# Reshaping an antibody interface with a TrmB domain protein

The target is a transcription regulator TrmB N-terminal domain-containing protein from Archaeoglobaceae.

Target sequence: MNCETILECFYGINDSDAQIYRLLIKRNLKIEEISQILGRGENSVYKSLQKLLIAGLVVREKKVLPGGGYYYTYRSVSPGKLAEEMRRIMKEWCEKVAFTINEFEEKFGGD

Starting antibody Fv, numbered sequentially along each chain: VH: QVQLVQSGAEVKKPGSSVKVSCKASGGSFYYLKISWVRQAPGQGLEWMGGIFLLVDLTNYAQKFQGRVTITADESSAYMELSSLRSEDTAVYYCATGDLIPNVLVTLYWGQGTLVTVSS VL: DIQMTQSPSTLSASVGDRVTITCRASQNINNHLAWYQQKPGKAPNLLIYKASILHTGVPSRFSGSGSGTEFTLTISSLQPDDLATYYCQQLKGLSTFGQGTKVEVK

Co-folded model of the target and the binder:
């Protein structure tokens, strides 16, 4: 299992969403820049960014233009912070499963 | 600053294959897009393909699809061109892109590798 | 693939002349265009990116303009060091180069 597989498992994103996550590690890019670098349509990039934002994998920052107007740049949440969160989720899940296994054994008397 | 050093000149027969290597110093290819560009004698620049390891993206120009294979790791890149013809005689460059600013453009070029295809 | 057509193929000019080279894309590439200078026996050097932004260290006599499908590289006053071949490159899709414009001394 590689990093892309882990993100799919924990956060429900696909391979093309993970592609954007990796590009945005330590980078702040706007949609048209991401689109140009990856060769993906801007609408496709927007949809992936919405999924990544909802999942808490990227953040966006408003940039104000001289003379008014604005645009957003996007940056990934660091792999270290995500690893901490994934470890916490896994620990909680394992504790709940262990409790459920014990209840099963108690209900059916073990052997 | 990335410095690119390519493998030496080669003489090949029609129908054979060539594999040109490119080695980075002063950086890692993992975070950079690597492109292969060729230039036949007296002719213009021709983009063949590229690889961007960070995002698992490998693309080939349509003209070379099926004949070219581009691979890379963190320190080395390779371009293999098969079914060679005399028209494939050219200098082959590896080149790496960098974000300037937030635009991926080709900044650093290897010294070029002359591949001569003759019977 | 997006096709790039440069004109002219060869241009003869005197030192001091204003030189204009054009590049046409087969489809809209917005401003995703770069210009390169190449001298014989050497790899190309970046001049301009995003159609109009000068790369660091490039003399101010070089300028770029255009968007969409029509692009222009201008040298306001040709110098001997500018005698070279010039290429445009589109970066919207899979990269392609124009065929080049050789600038020669008249």
């Amino acid at each position: 299992m590689n990093c892309e597989t882990i993100l799919e498992c924990f956060y429900g994103i696909n391979d093309s969403d993970a592609q954007i996550y990796r590009l945005l590690i330590k980078r702040n890019l706007k949609i048209e820049e991401i689109s140009q670098i990856l060769g993906r349509g801007e609408n496709s990039v927007y949809k992936s960014l919405q999924k990544l934002l909802i999942a808490g994998l990227v953040v966006r920052e408003k940039k104000v233009l001289p003379g008014g107007g604005y645009y957003y740049t996007y940056r990934s949440v660091s792999p270290g912070k995500l690893a901490e969160e994934m470890r916490r989720i896994m620990k909680e899940w394992c504790e709940k499963v262990a409790f459920t296994i014990n209840e099963f054994e108690e209900k059916f008397g073990g052997d | 600053q990335v410095q690119l050093v390519q493998s030496g000149a080669e003489v090949k027969k029609p129908g054979s294959s060539v594999k040109v290597s490119c080695k980075a110093s002063g950086g890692s290819f993992y975070y950079l897009k690597i492109s292969w560009v060729r230039q036949a004698p007296g002719q213009g620049l021709e983009w063949m393909g590229g690889i961007f390891l960070l995002v698992d993206l490998t693309n080939y120009a349509q003209k070379f699809q099926g004949r070219v294979t581009i691979t890379a790791d963190e320190s080395s890149a390779y371009m293999e061109l098969s079914s060679l013809r005399s028209e494939d005689t050219a200098v082959y460059y590896c080149a790496t892109g960098d974000l300037i600013p937030n635009v991926l453009v080709t900044l650093y070029w290897g010294q070029g590798t002359l591949v001569t295809v003759s019977s | 693939d997006i096709q790039m057509t440069q004109s002219p193929s060869t241009l003869s000019a005197s030192v001091g002349d204003r030189v204009t080279i054009t590049c046409r894309a087969s489809q809209n590439i917005n401003n995703h265009l770069a210009w390169y200078q190449q001298k014989p026996g050497k790899a190309p050097n970046l001049l301009i990116y995003k159609a109009s932004i000068l790369h660091t260290g490039v003399p101010s006599r070089f300028s770029g303009s255009g968007s969409g499908t029509e692009f222009t590289l201008t040298i306001s006053s040709l110098q001997p060091d500018d005698l070279a071949t010039y290429y445009c490159q589109q970066l919207k899709g899979l990269s392609t180069f124009g065929q080049g414009t050789k600038v020669e001394v008249k």

All structures and binding effects described here are computed, not measured.

## The VH loops and the target's helices

The first design substitutes L to N at position 57 of VH, and predicted affinity falls. In the starting design, this CDR-H2 leucine rests against target L38, a pairing of two nonpolar side chains. With asparagine, the antibody cannot be placed reliably on the target, so what becomes of that contact is unknown. The leucine stays.

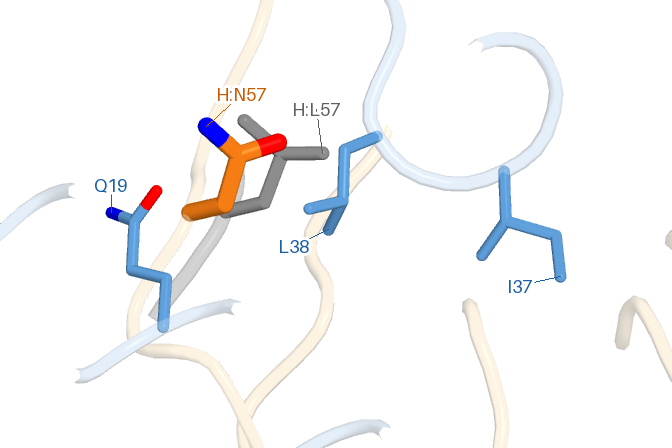
L to N at VH position 57 beside target Q19, I37 and L38, with the old side chain gray, the new one orange and target residues blue. Dashes in these pictures mark polar contacts in a single prediction; the text counts only contacts that most of the models share.

Changing V to T at position 105 of VH is predicted to destabilize the complex. This CDR-H3 valine has no lasting contact with the target, and the variant, with a hydroxyl in place of a methyl group, has no dependable pose. The contacts do not explain the loss, and the substitution is dropped.

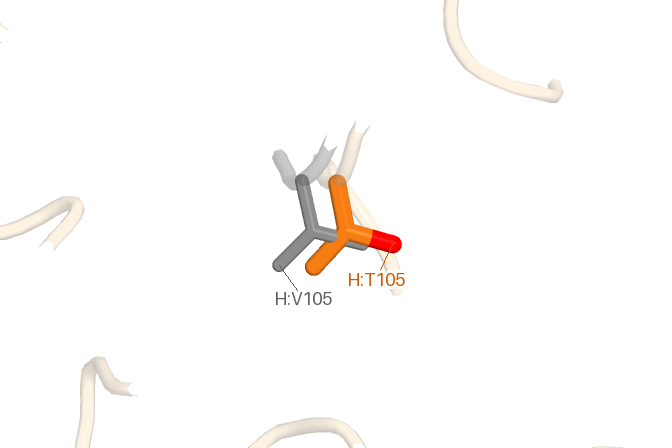
V to T at VH position 105, with no target residue near enough to draw.

With N to Y at position 102 of VH, predicted affinity falls. The CDR-H3 asparagine lies against target L29 and E33. A bulky ring may be hard to fit there, although the variant's placement is too uncertain to show this. The starting design remains the best design so far.

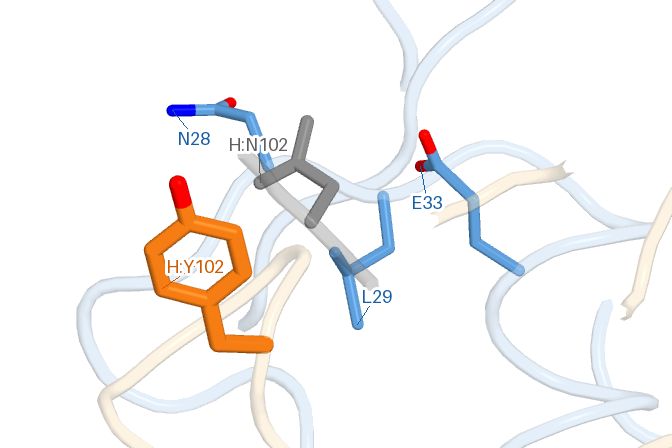
N to Y at VH position 102, laid onto the earlier design's pose, with target N28, L29 and E33.

## CDR-H2 and the surface around target R22

Next comes L to E at position 54 of VH, and predicted affinity rises. The leucine leans on target R22 and hydrogen-bonds to it through its own backbone. Glutamate instead forms a salt bridge with R27, in a target loop. With target R22, K26 and R27 all nearby, a negative charge plausibly suits this patch better than a hydrocarbon.

Elsewhere, VH Y31 gains contact with target K26 and VH V55 with target R22, while VL L91 loses its backbone hydrogen bond to target Q36. VH E54 is carried forward.

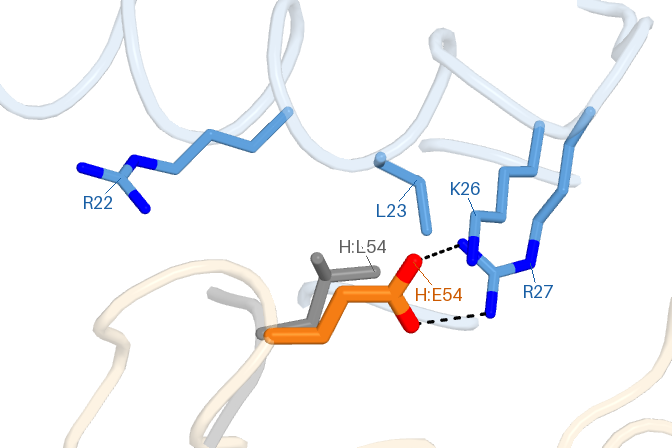
L to E at VH position 54, with target R22, L23, K26 and R27.

Substituting V to A at position 55 of VH is predicted to destabilize the complex greatly. Valine nestles among target Q19, R22, L23 and L38. The alanine design gives no trustworthy pose, but a lone methyl group probably fills too little of that space. Valine is retained.

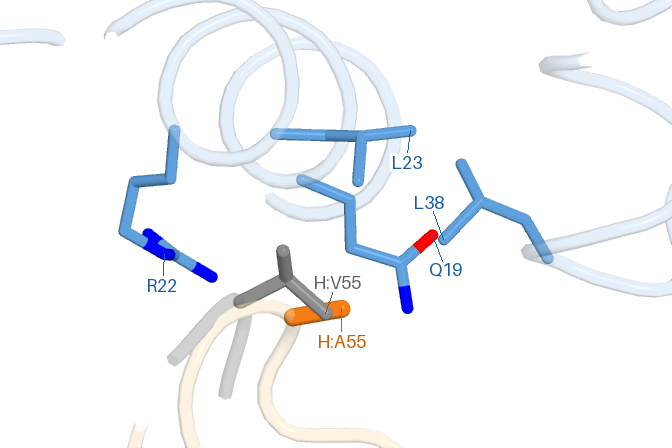
V to A at VH position 55, with target Q19, R22, L23 and L38.

The next design combines four VH substitutions: Y to L at position 31, E to D at position 54, L to Y at position 57 and L to I at position 99. Predicted affinity falls sharply. Beforehand, VH Y31 touches target K26, VH E54 pairs with target R27, VH L57 meets target Q19 and L38, and VH L99 lies against target R27 and I37. No reliable arrangement emerges afterward, and no single substitution can be blamed. All are discarded.

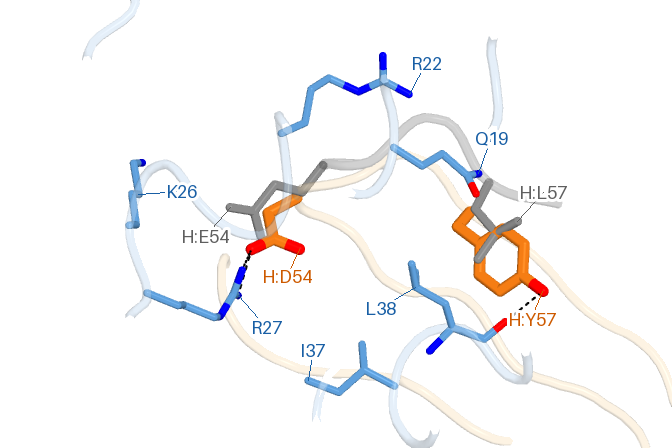
L to Y at VH position 57 and E to D at VH position 54, with target Q19, R22, K26, R27, I37 and L38.

Another VH combination makes E to L at position 54, L to A at position 57, I to L at position 100 and N to P at position 102. It is predicted to destabilize the complex severely. Leucine cannot keep the salt bridge to target R27, alanine offers less surface to target Q19 and L38, and proline cannot donate a hydrogen bond to target E33 as VH N102 can. VH I100 has no steady contact to lose. These are only candidate causes, since the variant's pose is unresolved. The set is not kept.

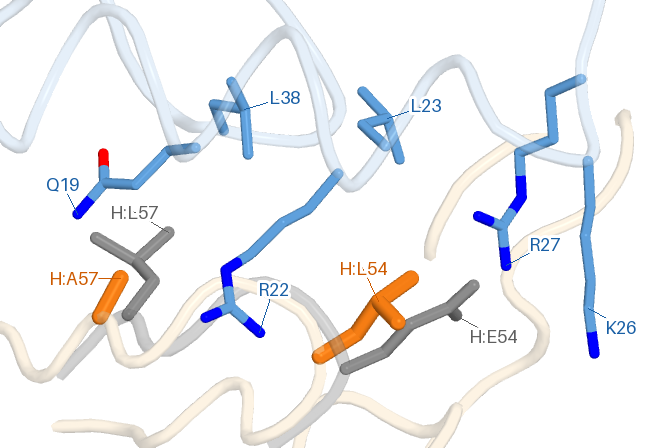
E to L at VH position 54 and L to A at VH position 57, laid onto the earlier design's pose, with target Q19, R22, L23, K26, R27 and L38.

After L to F at position 57 of VH, predicted affinity falls steeply. Leucine fits against target Q19 and L38, whereas the phenylalanine design cannot be positioned with confidence. Both side chains are hydrophobic, which suggests that the ring's size or shape is the difficulty. The best design so far still carries only the VH E54 substitution.

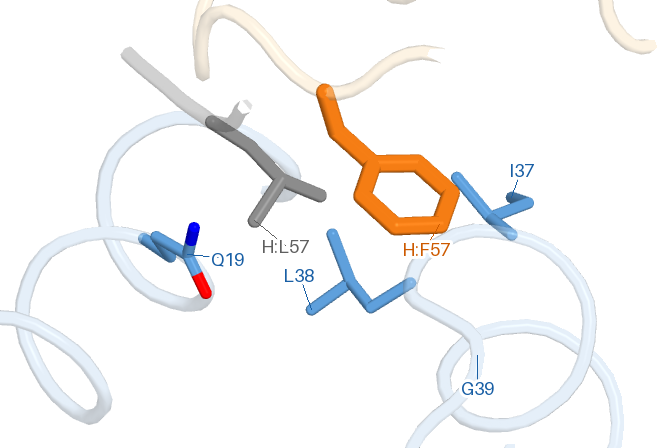
L to F at VH position 57, with target Q19, I37, L38 and G39.

## VH and VL contacts from target Q19 to L38

A design spanning both chains makes Y to D at position 31, L to Y at position 99 and L to V at position 104 of VH, plus H to Q at position 32 of VL. Predicted affinity is about unchanged.

VH D31 forms a salt bridge with target K26, and VL Q32 adds a hydrogen bond to target Q36. However, VH Y99 keeps target I37 but loses R27, VH V104 gives up the leucine's contacts with target Q36 and I37, and VH N102 loses its contact with target L29 and its hydrogen bond to E33. Gains and losses may cancel, and nothing is carried forward.

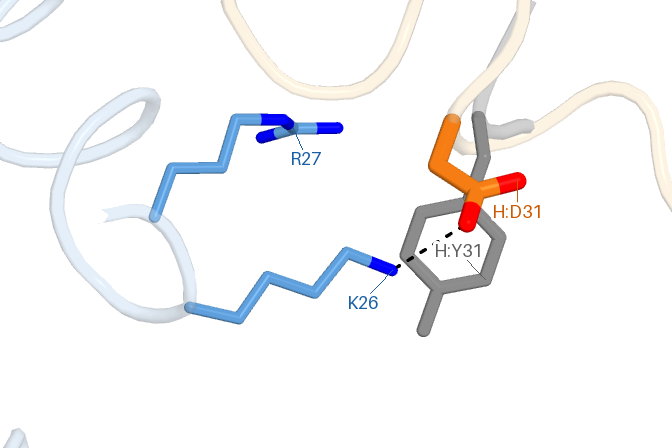
Y to D at VH position 31, with target K26 and R27.

The substitution L to N at position 57 of VH now comes on top of VH E54, and predicted affinity rises. Like leucine, asparagine sits against target Q19 and L38, but it also hydrogen-bonds to Q19 and to the backbone of L38. Its amide seems to satisfy polar groups that leucine can only cover. VH V55 gains a backbone hydrogen bond to target R22, and VL N30 and H32 gain hydrogen bonds to target E32. Meanwhile, VH F52 parts from target L23, and VH N102 loses its bond to target E33.

This becomes the best design so far. The same substitution lowers predicted affinity in the starting design, where only VH position 54 differs, so a substitution's value can depend on its neighbours.

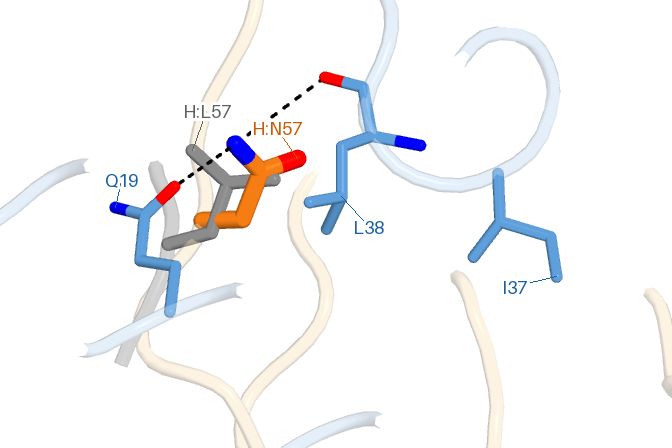
L to N at VH position 57, with target Q19, I37 and L38.

Changing H to Y at position 32 of VL leaves predicted affinity roughly level. The CDR-L1 histidine hydrogen-bonds to target E32 and Q36, while tyrosine touches both without those bonds. VH N102 and the VH L104 backbone gain hydrogen bonds to target E33 and Q36 respectively, and VH N57 loses its bond to the target L38 backbone. The trade appears even, and histidine stays.

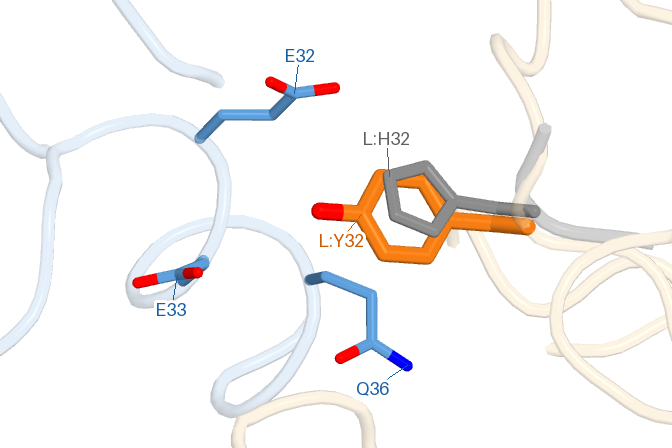
H to Y at VL position 32, with target E32, E33 and Q36.

With V to A at position 55 of VH, now beside VH N57, predicted affinity falls sharply. Valine presses against target R22 and L23, and its backbone hydrogen-bonds to R22. Alanine only grazes target Q19, R22 and L38, consistent with an underfilled space. Although VH F52 regains contact with target L23, the design is set aside.

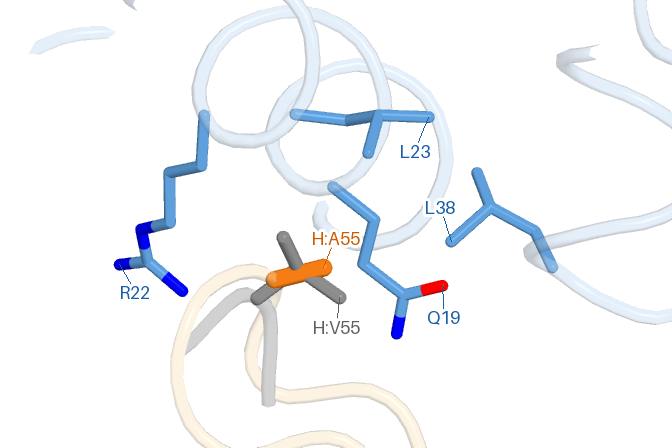
V to A at VH position 55, among target Q19, R22, L23 and L38.

Substituting Y to D at position 31 of VH is predicted to stabilize the complex. The CDR-H1 tyrosine hydrogen-bonds to target K26, whereas aspartate merely brushes target R27, and VH F52 returns to target L23. Direct contacts explain little here. One possibility is longer-range attraction between the new negative charge and the target's basic loop. VH D31 joins the best design so far.

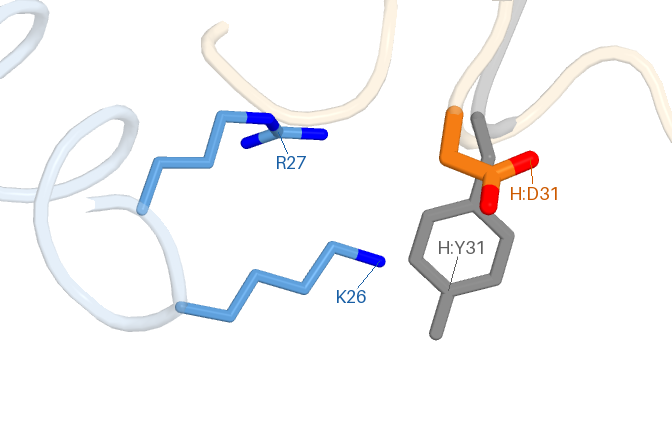
Y to D at VH position 31, near target K26 and R27.

## The CDR3 loops around target Q36 to G39

Following L to N at position 94 of VL, predicted affinity falls. This CDR-L3 leucine covers target G39, while asparagine makes no persistent contact. Glycine leaves the backbone exposed, and a nonpolar side chain may settle against it more readily than a water-loving amide. Leucine is kept.

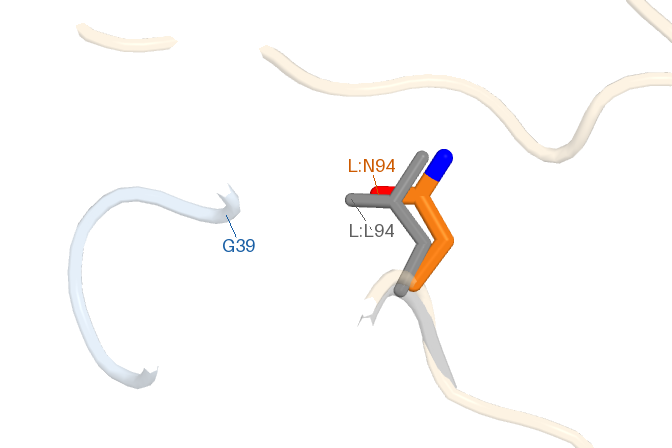
L to N at VL position 94, with target G39.

The next design makes T to I at position 58 and N to G at position 102 of VH, together with H to Y at position 32 and L to S at position 91 of VL. Predicted affinity rises.

VH G102 exchanges the asparagine's contact with target E33 for a backbone hydrogen bond to target Q36, perhaps helped by glycine's flexibility. VL S91 keeps its position's backbone bond to that glutamine and adds one through its hydroxyl. VL Y32 rests on target Q36, giving up the histidine's hydrogen bonds and its contact with target E32. VH position 58 has no steady contact before or after, and VH D56 gains a salt bridge with target R22. All four substitutions are carried forward, and none can be credited alone.

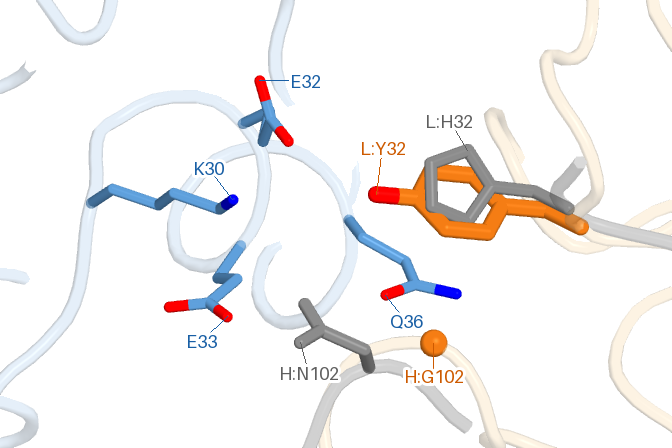
H to Y at VL position 32 and N to G at VH position 102, with target K30, E32, E33 and Q36.

On this background, V to A at position 55 of VH is predicted to destabilize the complex. Valine's packing with target R22 and L23 gives way to glancing contact with target Q19, R22 and L38, and the salt bridge from VH D56 to target R22 disappears. The penalty is smaller than before but again suggests a need for valine's bulk. Valine stays.

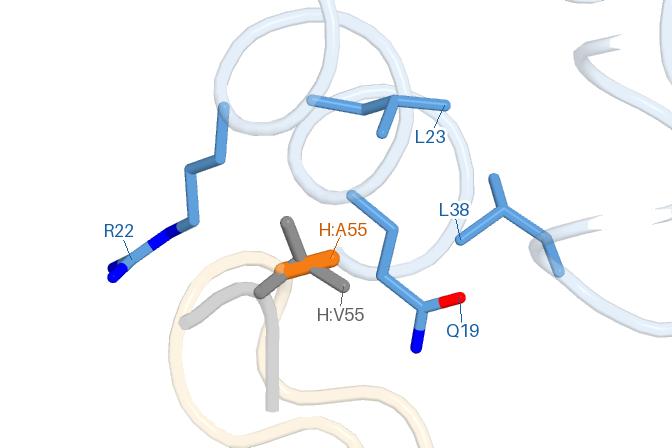
V to A at VH position 55, beside target Q19, R22, L23 and L38.

With S to N at position 91 of VL, predicted affinity holds about steady. The backbone hydrogen bond to target Q36 survives, the side-chain bond is lost, and VH F52 slips off target L23. The serine hydroxyl therefore seems dispensable, though serine remains in the best design so far.

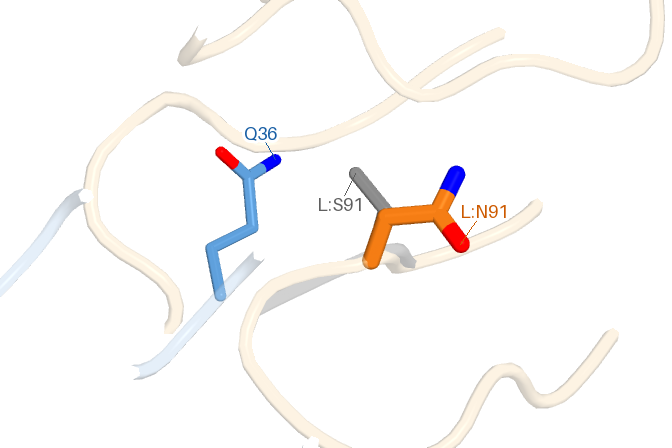
S to N at VL position 91, with target Q36.

Another design pairs L to D at position 99 and L to F at position 104 of VH with S to M at position 91 and L to T at position 94 of VL. Predicted affinity falls a long way.

VH D99 gains a salt bridge with target R27 but leaves target I37. VH F104 still touches target I37 but no longer Q36, VL M91 keeps only the backbone bond to target Q36, and VL T94 hardly reaches target G39. Lost packing may outweigh the new charge pair, although the individual effects cannot be separated. The set is dropped.

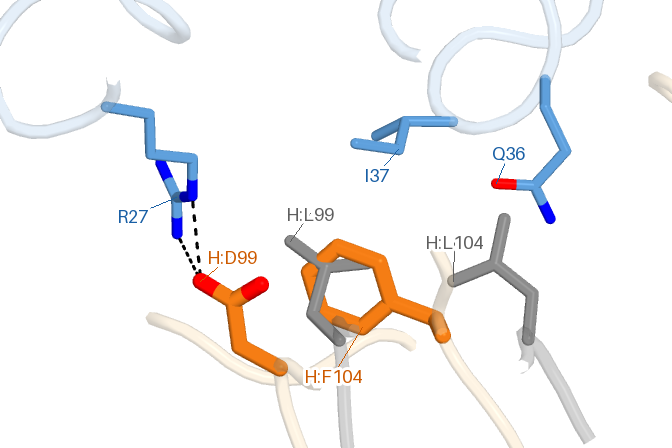
L to F at VH position 104 and L to D at VH position 99, with target R27, Q36 and I37.

## The whole interface

The best design overall carries D31, E54, N57, I58 and G102 in VH, and Y32 and S91 in VL. Its predicted affinity is far above that of the starting design, and its interface is modelled with moderate confidence.

Final sequence: VH: QVQLVQSGAEVKKPGSSVKVSCKASGGSFYDLKISWVRQAPGQGLEWMGGIFLEVDNINYAQKFQGRVTITADESSAYMELSSLRSEDTAVYYCATGDLIPGVLVTLYWGQGTLVTVSS VL: DIQMTQSPSTLSASVGDRVTITCRASQNINNYLAWYQQKPGKAPNLLIYKASILHTGVPSRFSGSGSGTEFTLTISSLQPDDLATYYCQQSKGLSTFGQGTKVEVK

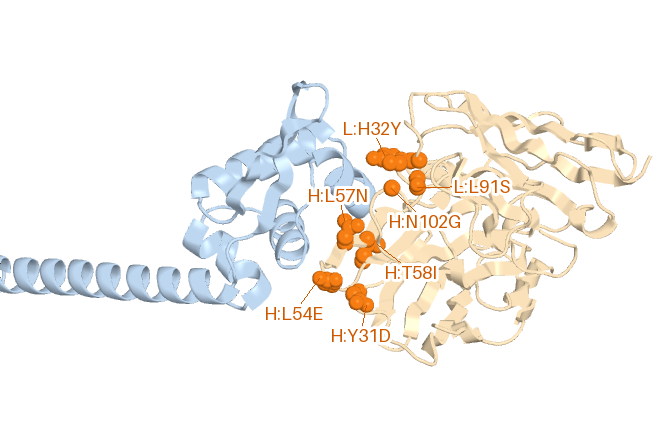
The whole final complex, with the target pale blue, the antibody pale orange and side chains that differ from the start as orange spheres.

The predictions favor a nonpolar centre on the target's helices. VH V55 fits against target R22 and L23, VH F52, L99 and L104 gather around target I37, and VL L94 covers target G39 in the adjoining loop. The evidence is strongest for VH V55, where alanine lowers predicted affinity in every background tried.

Toward the target's basic patch, they favor acidic side chains. VH E54 pairs with target K26 and R27, VH D56 pairs with target R22, and VH D31 lies close by. With VH E54 present, VH position 57 is best served by a compact amide that hydrogen-bonds to target Q19 and the L38 backbone. Target Q36 is held by the backbones of VH G102 and VL S91, with some latitude in the side chains: serine and asparagine fare alike at VL position 91, as do histidine and tyrosine at VL position 32.

The predictions disfavor shrinking VH V55, phenylalanine at VH position 57, tyrosine at VH position 102, threonine at VH position 105 and asparagine at VL position 94. More tentatively, they favor adding charge pairs only where the nonpolar packing stays intact.